Nanobody mutations at the surface of a Paenibacillus acetyltransferase

A tryptophan carried on a loop is the landmark of this site on a Paenibacillus acetyltransferase. Near it lie a second loop tryptophan and a stretch of strands that mixes greasy side chains with charged ones.

The target, possibly one domain of a larger protein: MRFVIEEDRGAFIFEDEKSRKRIGLIMYSIVNRDGIFPWKTIFHELERSLFQEDGRFVEIFQLWVAPEYRRSGIATKLKLKLEELAKTNDVNLIYTHTEEKNKHVIELNEKLGYRIVRRGPIWDEIVRVSLIKQLQ

The starting nanobody: QVQLQESGGGLVQAGGSLRLSCAASGSGIFLYAMGWYRQAPGKEREFVAGIKVDGSTKYADSVKGRFTISRDNDTVYLQMNSLKPEDTAVYYCAAHFRDYLSPNVLADYWGQGTQVTVSS

In silico complex, binder last:
Amino acid sequence: MRFVIEEDRGAFIFEDEKSRKRIGLIMYSIVNRDGIFPWKTIFHELERSLFQEDGRFVEIFQLWVAPEYRRSGIATKLKLKLEELAKTNDVNLIYTHTEEKNKHVIELNEKLGYRIVRRGPIWDEIVRVSLIKQLQ
Amino acid sequence: QVQLQESGGGLVQAGGSLRLSCAASGSGIFLYAMGWYRQAPGKEREFVAGIKVDGSTKYADSVKGRFTISRDNDTVYLQMNSLKPEDTAVYYCAAHFRDYLSPNVLADYWGQGTQVTVSS
């Protein structure tokens, strides 16, 4: 697993050591709920009390696993690694969203302790489910 | 920090072809979705084409079948075929850290632009 960080954004990458082929990746940003967003978001629709005092939270905005490796636990490993990073940065909330039709992704997130907090379009017409996980 | 430099613009007759290039530099550039946008005088900047980290592509309806976006390491290309006068614009390369390639989503980084002029 290879790790790439820039300041408040980064990625965890699963690669095959021999071929250097990317098997999976998760991309995230540490964002502030109290900020102004130049992209369409729903963060201000969520209750402020869900967020820690300084407003920081982790946004997952890409999770990809190569088709031949799906259901092999790579997505779970990537998400758990991101939880460790969040705790190291004193961030106690992780946000993710997925298309409503992605029932397996929703179920996986719920198994990992995420809960649904919104359903609806965000930046296009596609209905998405927004989920959060509070870390302890 | 990402820096983007477009090249390959110019003057071409209608029906002709051009290939735009975008040289990208910066740590982790392979994690960015890349896009091409264009802006004609007096008009709003519009999305043209995008390529995601996983290689999937998206095109504006006005260019489908004529334009092809591709990626080779840190360089993004836009092959423009069957050019029309209405394709005349400044073309911008853009990098998106978030994989939200949509007409309604602004990029994190922009190039300086390259002029494409299609004469009738």
């Amino acid at each position: 697993m290879r790790f790439v960080i820039e300041e408040d954004r980064g990625a965890f990458i699963f690669e095959d050591e021999k071929s250097r082929k990317r098997i999976g990746l998760i991309m995230y940003s540490i964002v502030n709920r109290d900020g102004i967003f130049p992209w369409k978001t729903i963060f201000h629709e969520l209750e402020r009390s869900l967020f820690q005092e300084d407003g920081r939270f982790v946004e997952i905005f890409q999770l990809w696993v190569a088709p031949e490796y799906r259901r092999s636990g790579i997505a779970t490993k990537l998400k758990l690694k991101l939880e460790e990073l969040a705790k190291t940065n004193d961030v106690n909330l992780i946000y993710t969203h997925t298309e409503e039709k992605n029932k397996h992704v929703i179920e996986l997130n719920e198994k990992l302790g995420y809960r649904i907090v919104r359903r609806g379009p965000i930046w296009d017409e596609i209905v998405r489910v927004s989920l959060i996980k509070q870390l302890q | 920090q990402v820096q983007l430099q477009e090249s390959g613009g110019g003057l071409v007759q209608a029906g002709g072809s051009l290939r735009l290039s975008c040289a990208a530099s910066g740590s982790g550039i392979f994690l960015y979705a890349m896009g091409w946008y264009r802006q004609a005088p007096g008009k709003e900047r519009e999305f043209v084409a995008g390529i995601k980290v996983d290689g999937s592509t998206k095109y504006a309806d006005s260019v489908k079948g004529r334009f092809t976006i591709s990626r080779d390491n840190d360089t993004v290309y836009l092959q423009m075929n069957s050019l029309k006068p209405e394709d005349t614009a400044v073309y911008y390369c853009a990098a998106h850290f978030r994989d939200y390639l949509s007409p309604n989503v602004l990029a994190d980084y922009w190039g300086q632009g390259t002029q494409v002029t299609v004469s009738s």

Every structure and outcome here was computed from models of the interface, and none was measured. Residues are numbered sequentially along each chain, without an antibody scheme. Each variant was compared with its parent, the best design up to that point.

1. Glycine was put in place of the binder's Tyr100, a CDR3 residue that lay against the target's Trp39, Phe61, His97 and Trp123 and hydrogen bonded to Glu59. The nanobody was now predicted to bind far less readily, and the parent stayed. No reliable complex emerged, probably because glycine left that aromatic cluster empty and the glutamate without its partner.

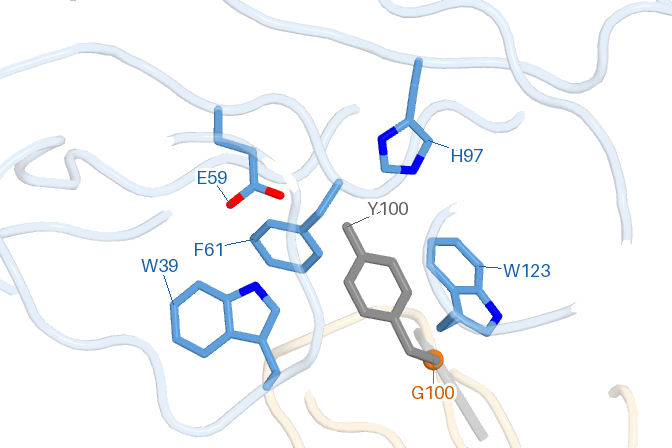
Glycine in place of Tyr100 beside the target's Trp39, Glu59, Phe61, His97 and Trp123, with the old side chain gray, the new residue orange and the target blue. Here and below, any dashes link polar atoms that lie close in one sampled model; a bond that most other predictions lack is treated as absent in the text.

2. This variant had arginine in place of Leu31 in CDR1 and leucine in place of Ser102 in CDR3. Leu31 had rested on the target's Val4, Ala11 and Met27, while Ser102 only grazed Trp123. The model suggested that the pair greatly hindered recognition, and both were dropped. The binder could not be placed with confidence. A charge on that greasy patch was a plausible cause, though this variant alone could not separate the mutations.

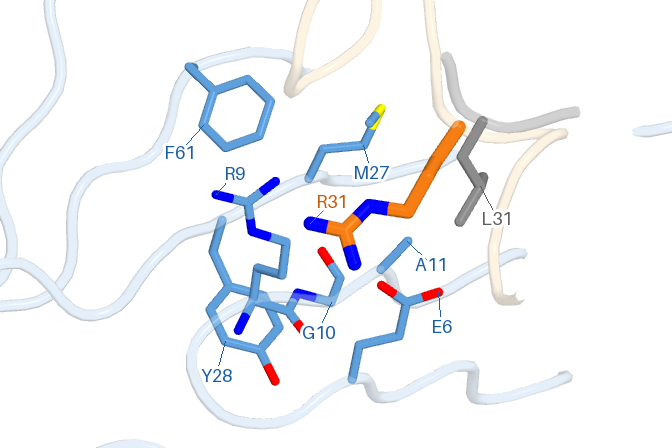
Arginine in place of Leu31, overlaid on the parent's pose near the target's Arg9, Ala11 and Met27.

3. Tryptophan went in place of Phe97, whose ring in CDR3 met the target's Arg9, Gly10, Met27 and Phe61. The variant was predicted to be about as effective a binder as the parent, which was retained. The indole kept those neighbors and added a hydrogen bond to the target's Ser29. There seemed to be room for a larger ring, but no clear reward for it.

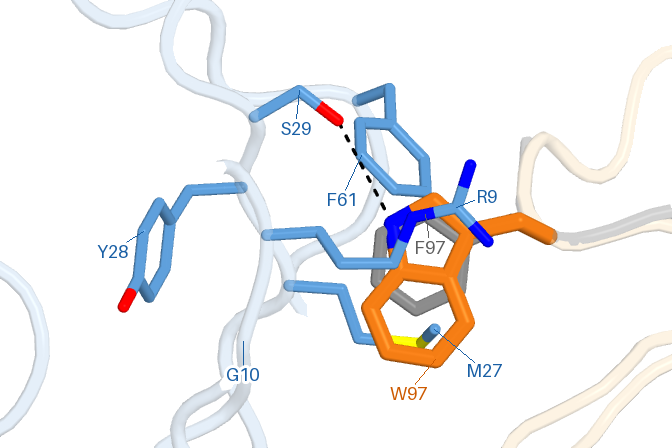
Tryptophan in place of Phe97, with the target's Arg9, Gly10, Met27, Ser29 and Phe61.

4. Lysine was tried in place of the binder's Ser102, which brushed the target's Trp123. This made predicted binding far worse, and the serine stayed. The model settled on no dependable arrangement. Losing so faint a contact hardly explained that, so the lysine's charge may have been unwelcome in this part of the loop.

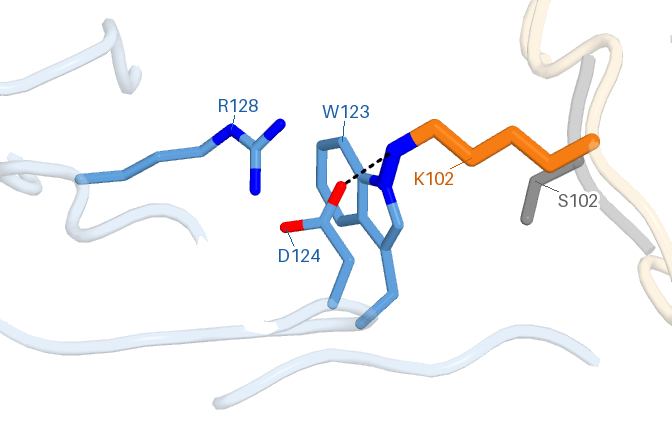
Lysine in place of Ser102, with the target's Trp123, Asp124 and Arg128.

5. Isoleucine went in place of the binder's Tyr100, the partner of the target's Glu59 and its aromatic neighbors. The variant was expected to bind much less readily and was set aside. It gave no trustworthy complex. Hydrophobicity alone was apparently insufficient, since a short, branched side chain offers neither a flat face nor a hydroxyl.

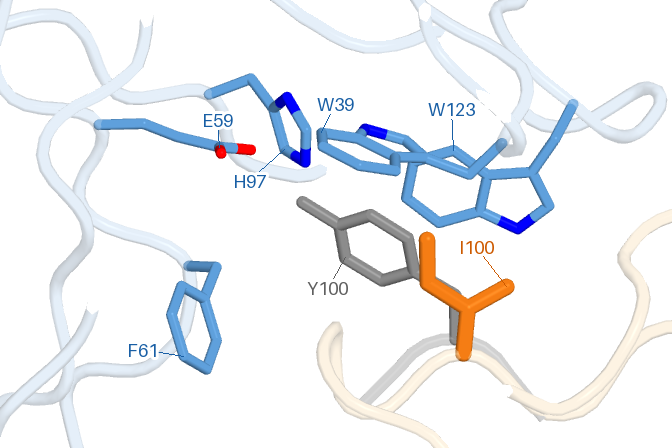
Isoleucine in place of Tyr100, with the target's Trp39, Glu59, Phe61, His97 and Trp123.

6. Leucine in place of Tyr32 in CDR1 was combined with asparagine in place of Tyr109 in CDR3. Both tyrosines had lightly touched the target's Arg9, and Tyr32 also skimmed Glu6. Modelled recognition suffered badly, and neither mutation was kept. The binder's position became uncertain. Such light contacts did not account for the loss, nor could it be assigned to either mutation.

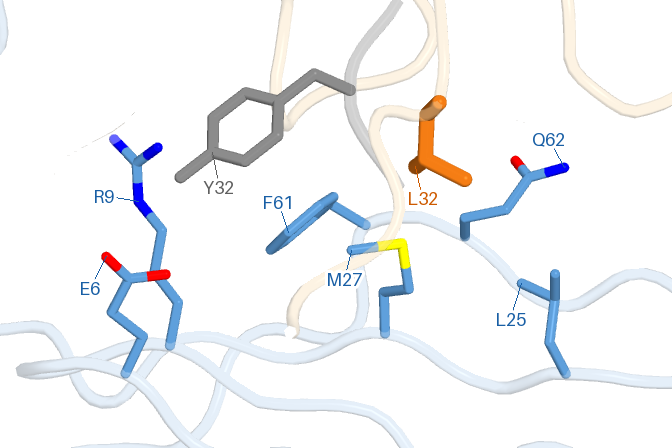
Leucine in place of Tyr32, with target residues including Glu6, Arg9 and Met27.

7. Two CDR3 mutations came together, tryptophan in place of Arg98 and glutamine in place of Asn104. Arg98 had formed a salt bridge with the target's Glu59, hydrogen bonded to Ser29 and leaned on Trp39 and Phe61, although it sat near the like charge of Arg9. Asn104 had only skirted Lys40 and Trp123. The variant was a far weaker predicted binder and was discarded. No convincing complex formed. Removal of the salt bridge was the natural suspect, but the glutamine could have contributed.

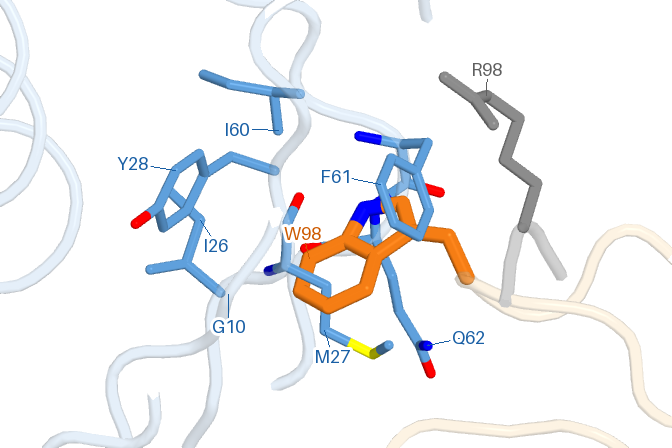
Tryptophan in place of Arg98, overlaid on the parent's pose near the target's Met27, Tyr28, Phe61 and Gln62.

8. Tryptophan alone was put in place of the binder's Tyr32, at the fringe of the target's Glu6 and Arg9. It made computed binding far worse, so the parent stood. The model could not position this variant reliably. With the earlier leucine, this hinted that tyrosine's shape or hydroxyl suited these charged neighbors better than its sparse contacts implied.

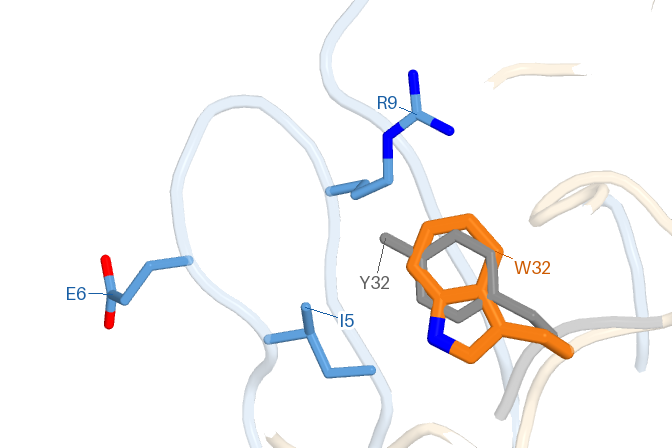
Tryptophan in place of Tyr32, with the target's Ile5, Glu6 and Arg9.

9. Glycine in place of Asp99 in CDR3 was paired with asparagine in place of Tyr109. The aspartate had made glancing contact with the target's Phe61 and Gln62, and the tyrosine with Arg9. The nanobody was predicted to bind less readily, a plain loss, and both mutations were left behind. Its placement was again doubtful. Glycine may have loosened the loop, but the contacts identified no cause and neither mutation was tested alone.

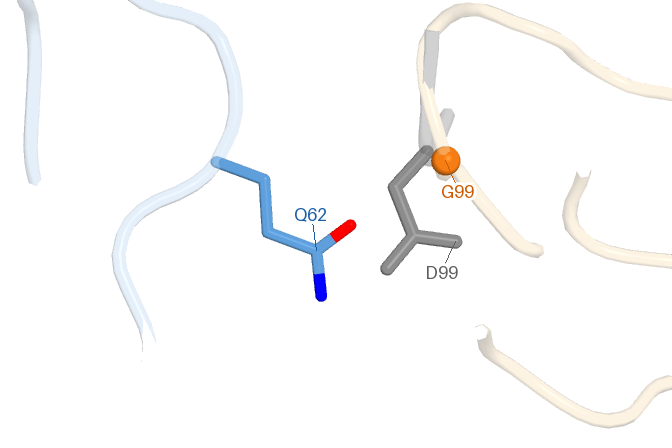
Glycine in place of Asp99, with the target's Gln62.

10. Leucine in place of the binder's Ser102, which just reached the target's Trp123, was now tried by itself. The model suggested that it enhanced recognition, and this variant became the parent. Leu102 made no consistent contact with the target. However, the binder's Tyr100 gained a hydrogen bond to the target's Trp39, Leu101 settled against that same tryptophan, and Leu106 met Pro38. The benefit was probably indirect, through the shape of CDR3. It also pointed to Arg31 as the trouble in variant 2.

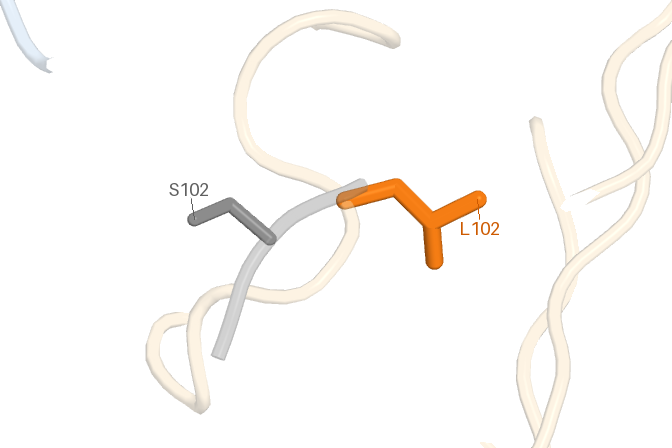
Leucine in place of Ser102, with the two binders superimposed and no target residue near enough to draw.

11. Methionine went in place of the binder's Tyr100, which now hydrogen bonded to the target's Trp39 and Glu59 and lay against Trp39, Phe61 and Trp123. The variant was predicted to be a much weaker binder, leaving the parent unchanged. No credible complex was found. Methionine often sits well among aromatic rings, but presumably could not replace the tyrosine's rigid ring and polar tip.

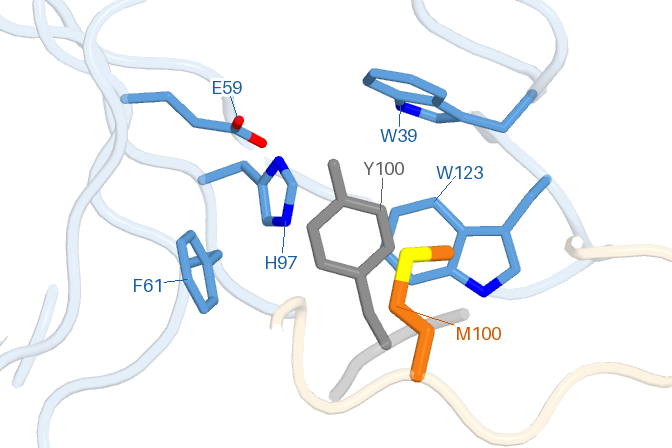
Methionine in place of Tyr100, overlaid on the parent's pose among the target's Trp39, Glu59, Phe61, His97 and Trp123.

12. Alanine was put in place of the same Tyr100, lodged among the target's Trp39, Glu59, Phe61 and Trp123. Expected binding became far worse, and the tyrosine was kept. The binder again lacked a well-defined position. A methyl group most likely fell short of both the rings and the hydrogen-bonding partners.

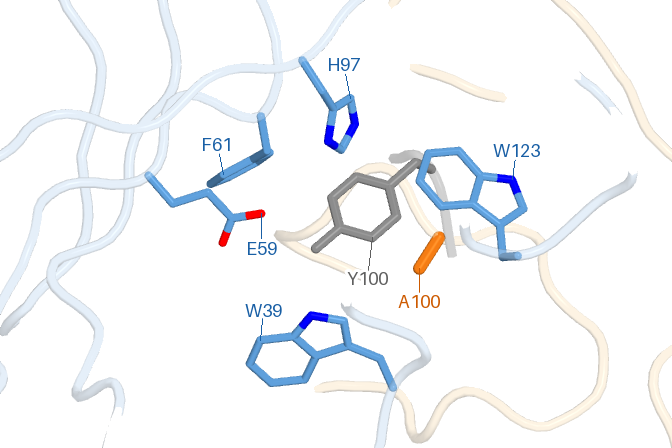
Alanine in place of Tyr100, with the target's Trp39, Glu59, Phe61, His97 and Trp123.

13. In CDR2, tryptophan went in place of Val53, which scarcely reached the target's Leu25 and Gln62. The nanobody was now predicted to bind more readily, and the mutation was carried forward. Trp53 lay against the target's Arg22, Leu25 and Trp64. In CDR1, the binder's Leu31 picked up Leu25 and Tyr32 gained a hydrogen bond to Arg9. The broad indole seemed to cover a surface that valine was too small to use.

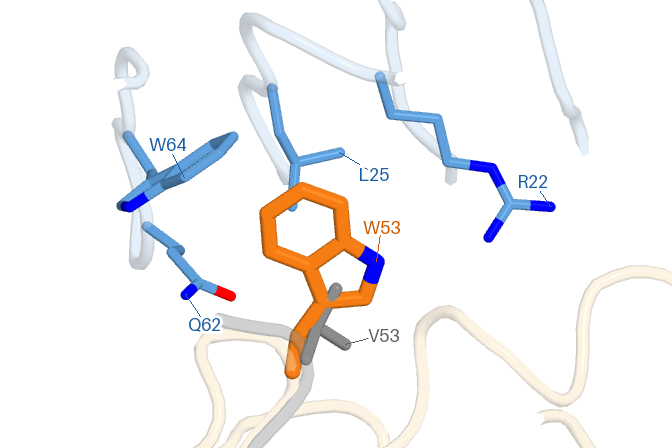
Tryptophan in place of Val53, with the target's Arg22, Leu25, Gln62 and Trp64.

14. Histidine in place of Tyr100 was combined with lysine in place of Leu101. The tyrosine had hydrogen bonded to the target's Trp39 and Glu59 and contacted Phe61, His97 and Trp123, while the leucine rested on Trp39. In the model the pair severely hindered recognition, and neither was retained. His100 held only Trp123, Lys101 merely grazed Trp39, and the binder's Leu31 lost Leu25. Histidine was probably too short and lysine too polar, though their shares could not be separated.

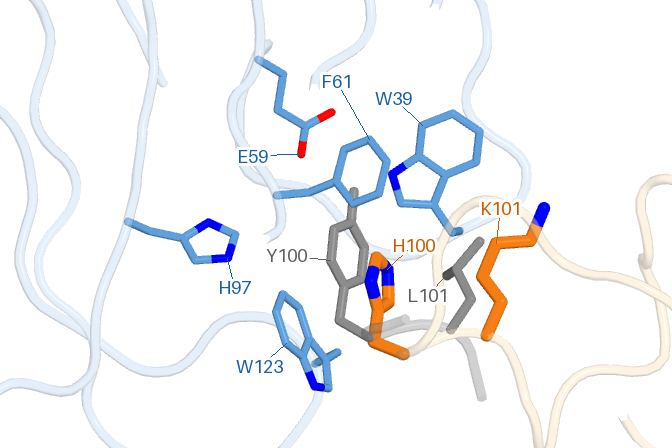
Histidine in place of Tyr100 and lysine in place of Leu101, with the target's Trp39, Glu59, Phe61, His97 and Trp123.

15. Threonine was put in place of Gly28, a CDR1 residue in faint contact with the target's Val4. The variant was a stronger predicted binder and became the parent. Thr28 fitted against Val4 and Glu6 and hydrogen bonded to the glutamate. The binder's Tyr32 also closed on Glu6, although Leu31 lost contact with Leu25. With a methyl and a hydroxyl, threonine appeared well matched to neighboring greasy and acidic residues.

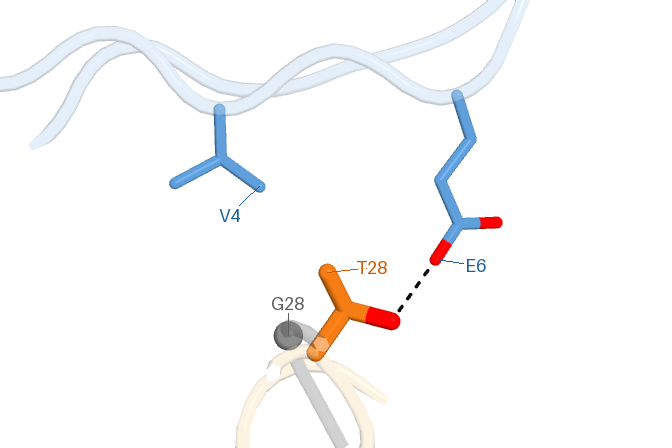
Threonine in place of Gly28, with the target's Val4 and Glu6.

16. Glutamate went in place of the binder's Phe97, which covered the target's Arg9, Gly10, Met27 and Phe61. This made predicted binding far worse, and the phenylalanine stayed. Glu97 formed a salt bridge with Arg9 but gave up the other neighbors. The binder's Tyr32 traded its hold on Glu6 for packing against Arg9, and Tyr100 lost its hydrogen bond to Trp39. Since tryptophan had been tolerated, the position seemed to need a broad nonpolar face more than a complementary charge.

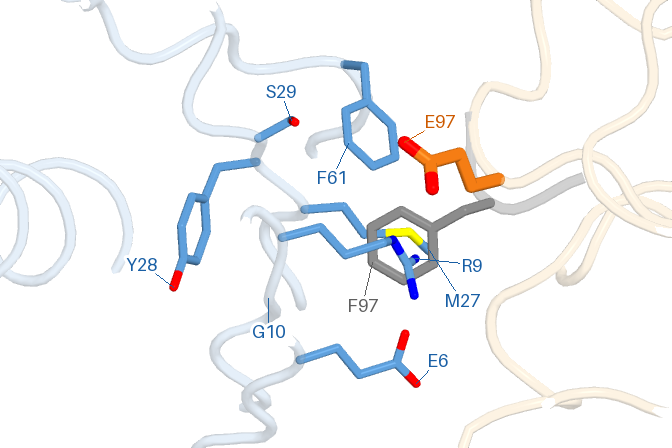
Glutamate in place of Phe97, with target residues including Arg9, Gly10, Met27 and Phe61.

17. Glutamate in place of Asp99 came with glycine in place of Pro103, both in CDR3. The aspartate had only brushed the target's Phe61 and Gln62, and the proline had no lasting target contact. The variant was predicted to bind more readily, and both mutations were kept. Glu99 lay against Gln62 and hydrogen bonded to it, Gly103 stayed clear of the target, and the binder's Tyr100 gained packing against Trp39. The longer acid may have supplied reach and the glycine flexibility, but neither could be credited alone.

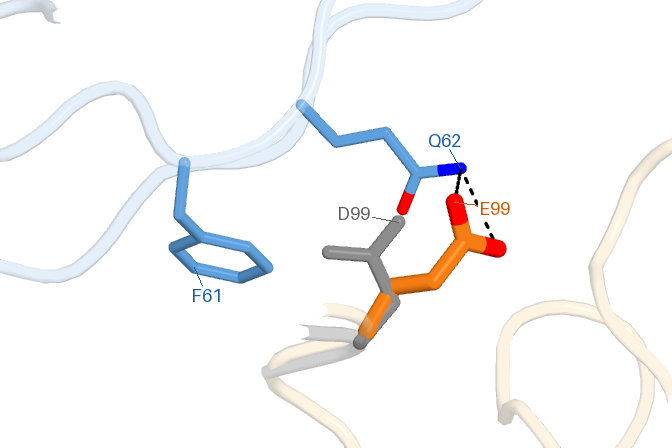
Glutamate in place of Asp99, with the target's Phe61 and Gln62.

Variant 17 was the best design overall, carrying Thr28, Trp53, Glu99, Leu102 and Gly103. Its interface was modelled with confidence, and it was predicted to bind far better than the starting nanobody.

Its sequence: QVQLQESGGGLVQAGGSLRLSCAASGSTIFLYAMGWYRQAPGKEREFVAGIKWDGSTKYADSVKGRFTISRDNDTVYLQMNSLKPEDTAVYYCAAHFREYLLGNVLADYWGQGTQVTVSS

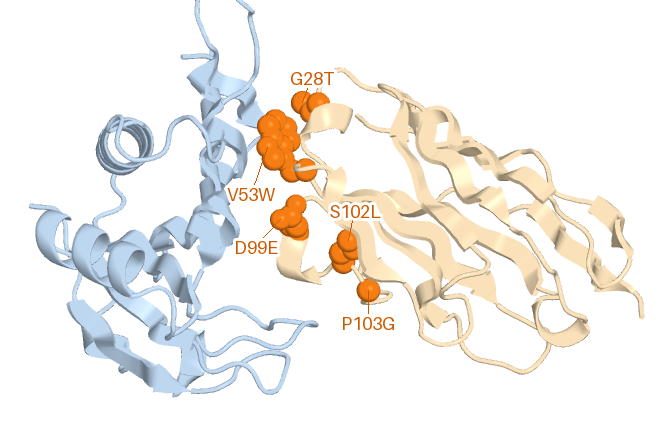
The final complex, with the target pale blue, the binder pale orange and the side chains that differ from the start as orange spheres.

The predictions favored an interface centered on CDR3. The binder's Tyr100 set its ring among the target's Trp39, Phe61, His97 and Trp123 and hydrogen bonded to Glu59 and Trp39, and no replacement tried came close. Position 97 wanted an aromatic ring over the target's Met27 and Phe61. Around these, the best design kept Arg98 paired with the target's Glu59 and Asp108 with Arg9, while Glu99 reached Gln62 and leucines at 101 and 106 lined the Trp39 loop. Leucine was also favored at 102, apparently for its effect on CDR3 itself.

In the other loops, the models favored threonine at 28 against the target's Val4 and Glu6, tyrosine at 32 hydrogen bonded to Glu6 and Arg9, and tryptophan at 53 across Arg22, Leu25 and Trp64. The binder's Phe30 and Leu31 covered the greasy patch around the target's Ile13, and Asp54 lay against Trp64. The predictions argued against replacing Tyr100 or Tyr32, against an acid at 97 even with a salt bridge on offer, and against lysine at 102. Less certainly, because those mutations came in pairs, they discouraged a positive charge at 31 or 101 and the loss of Arg98.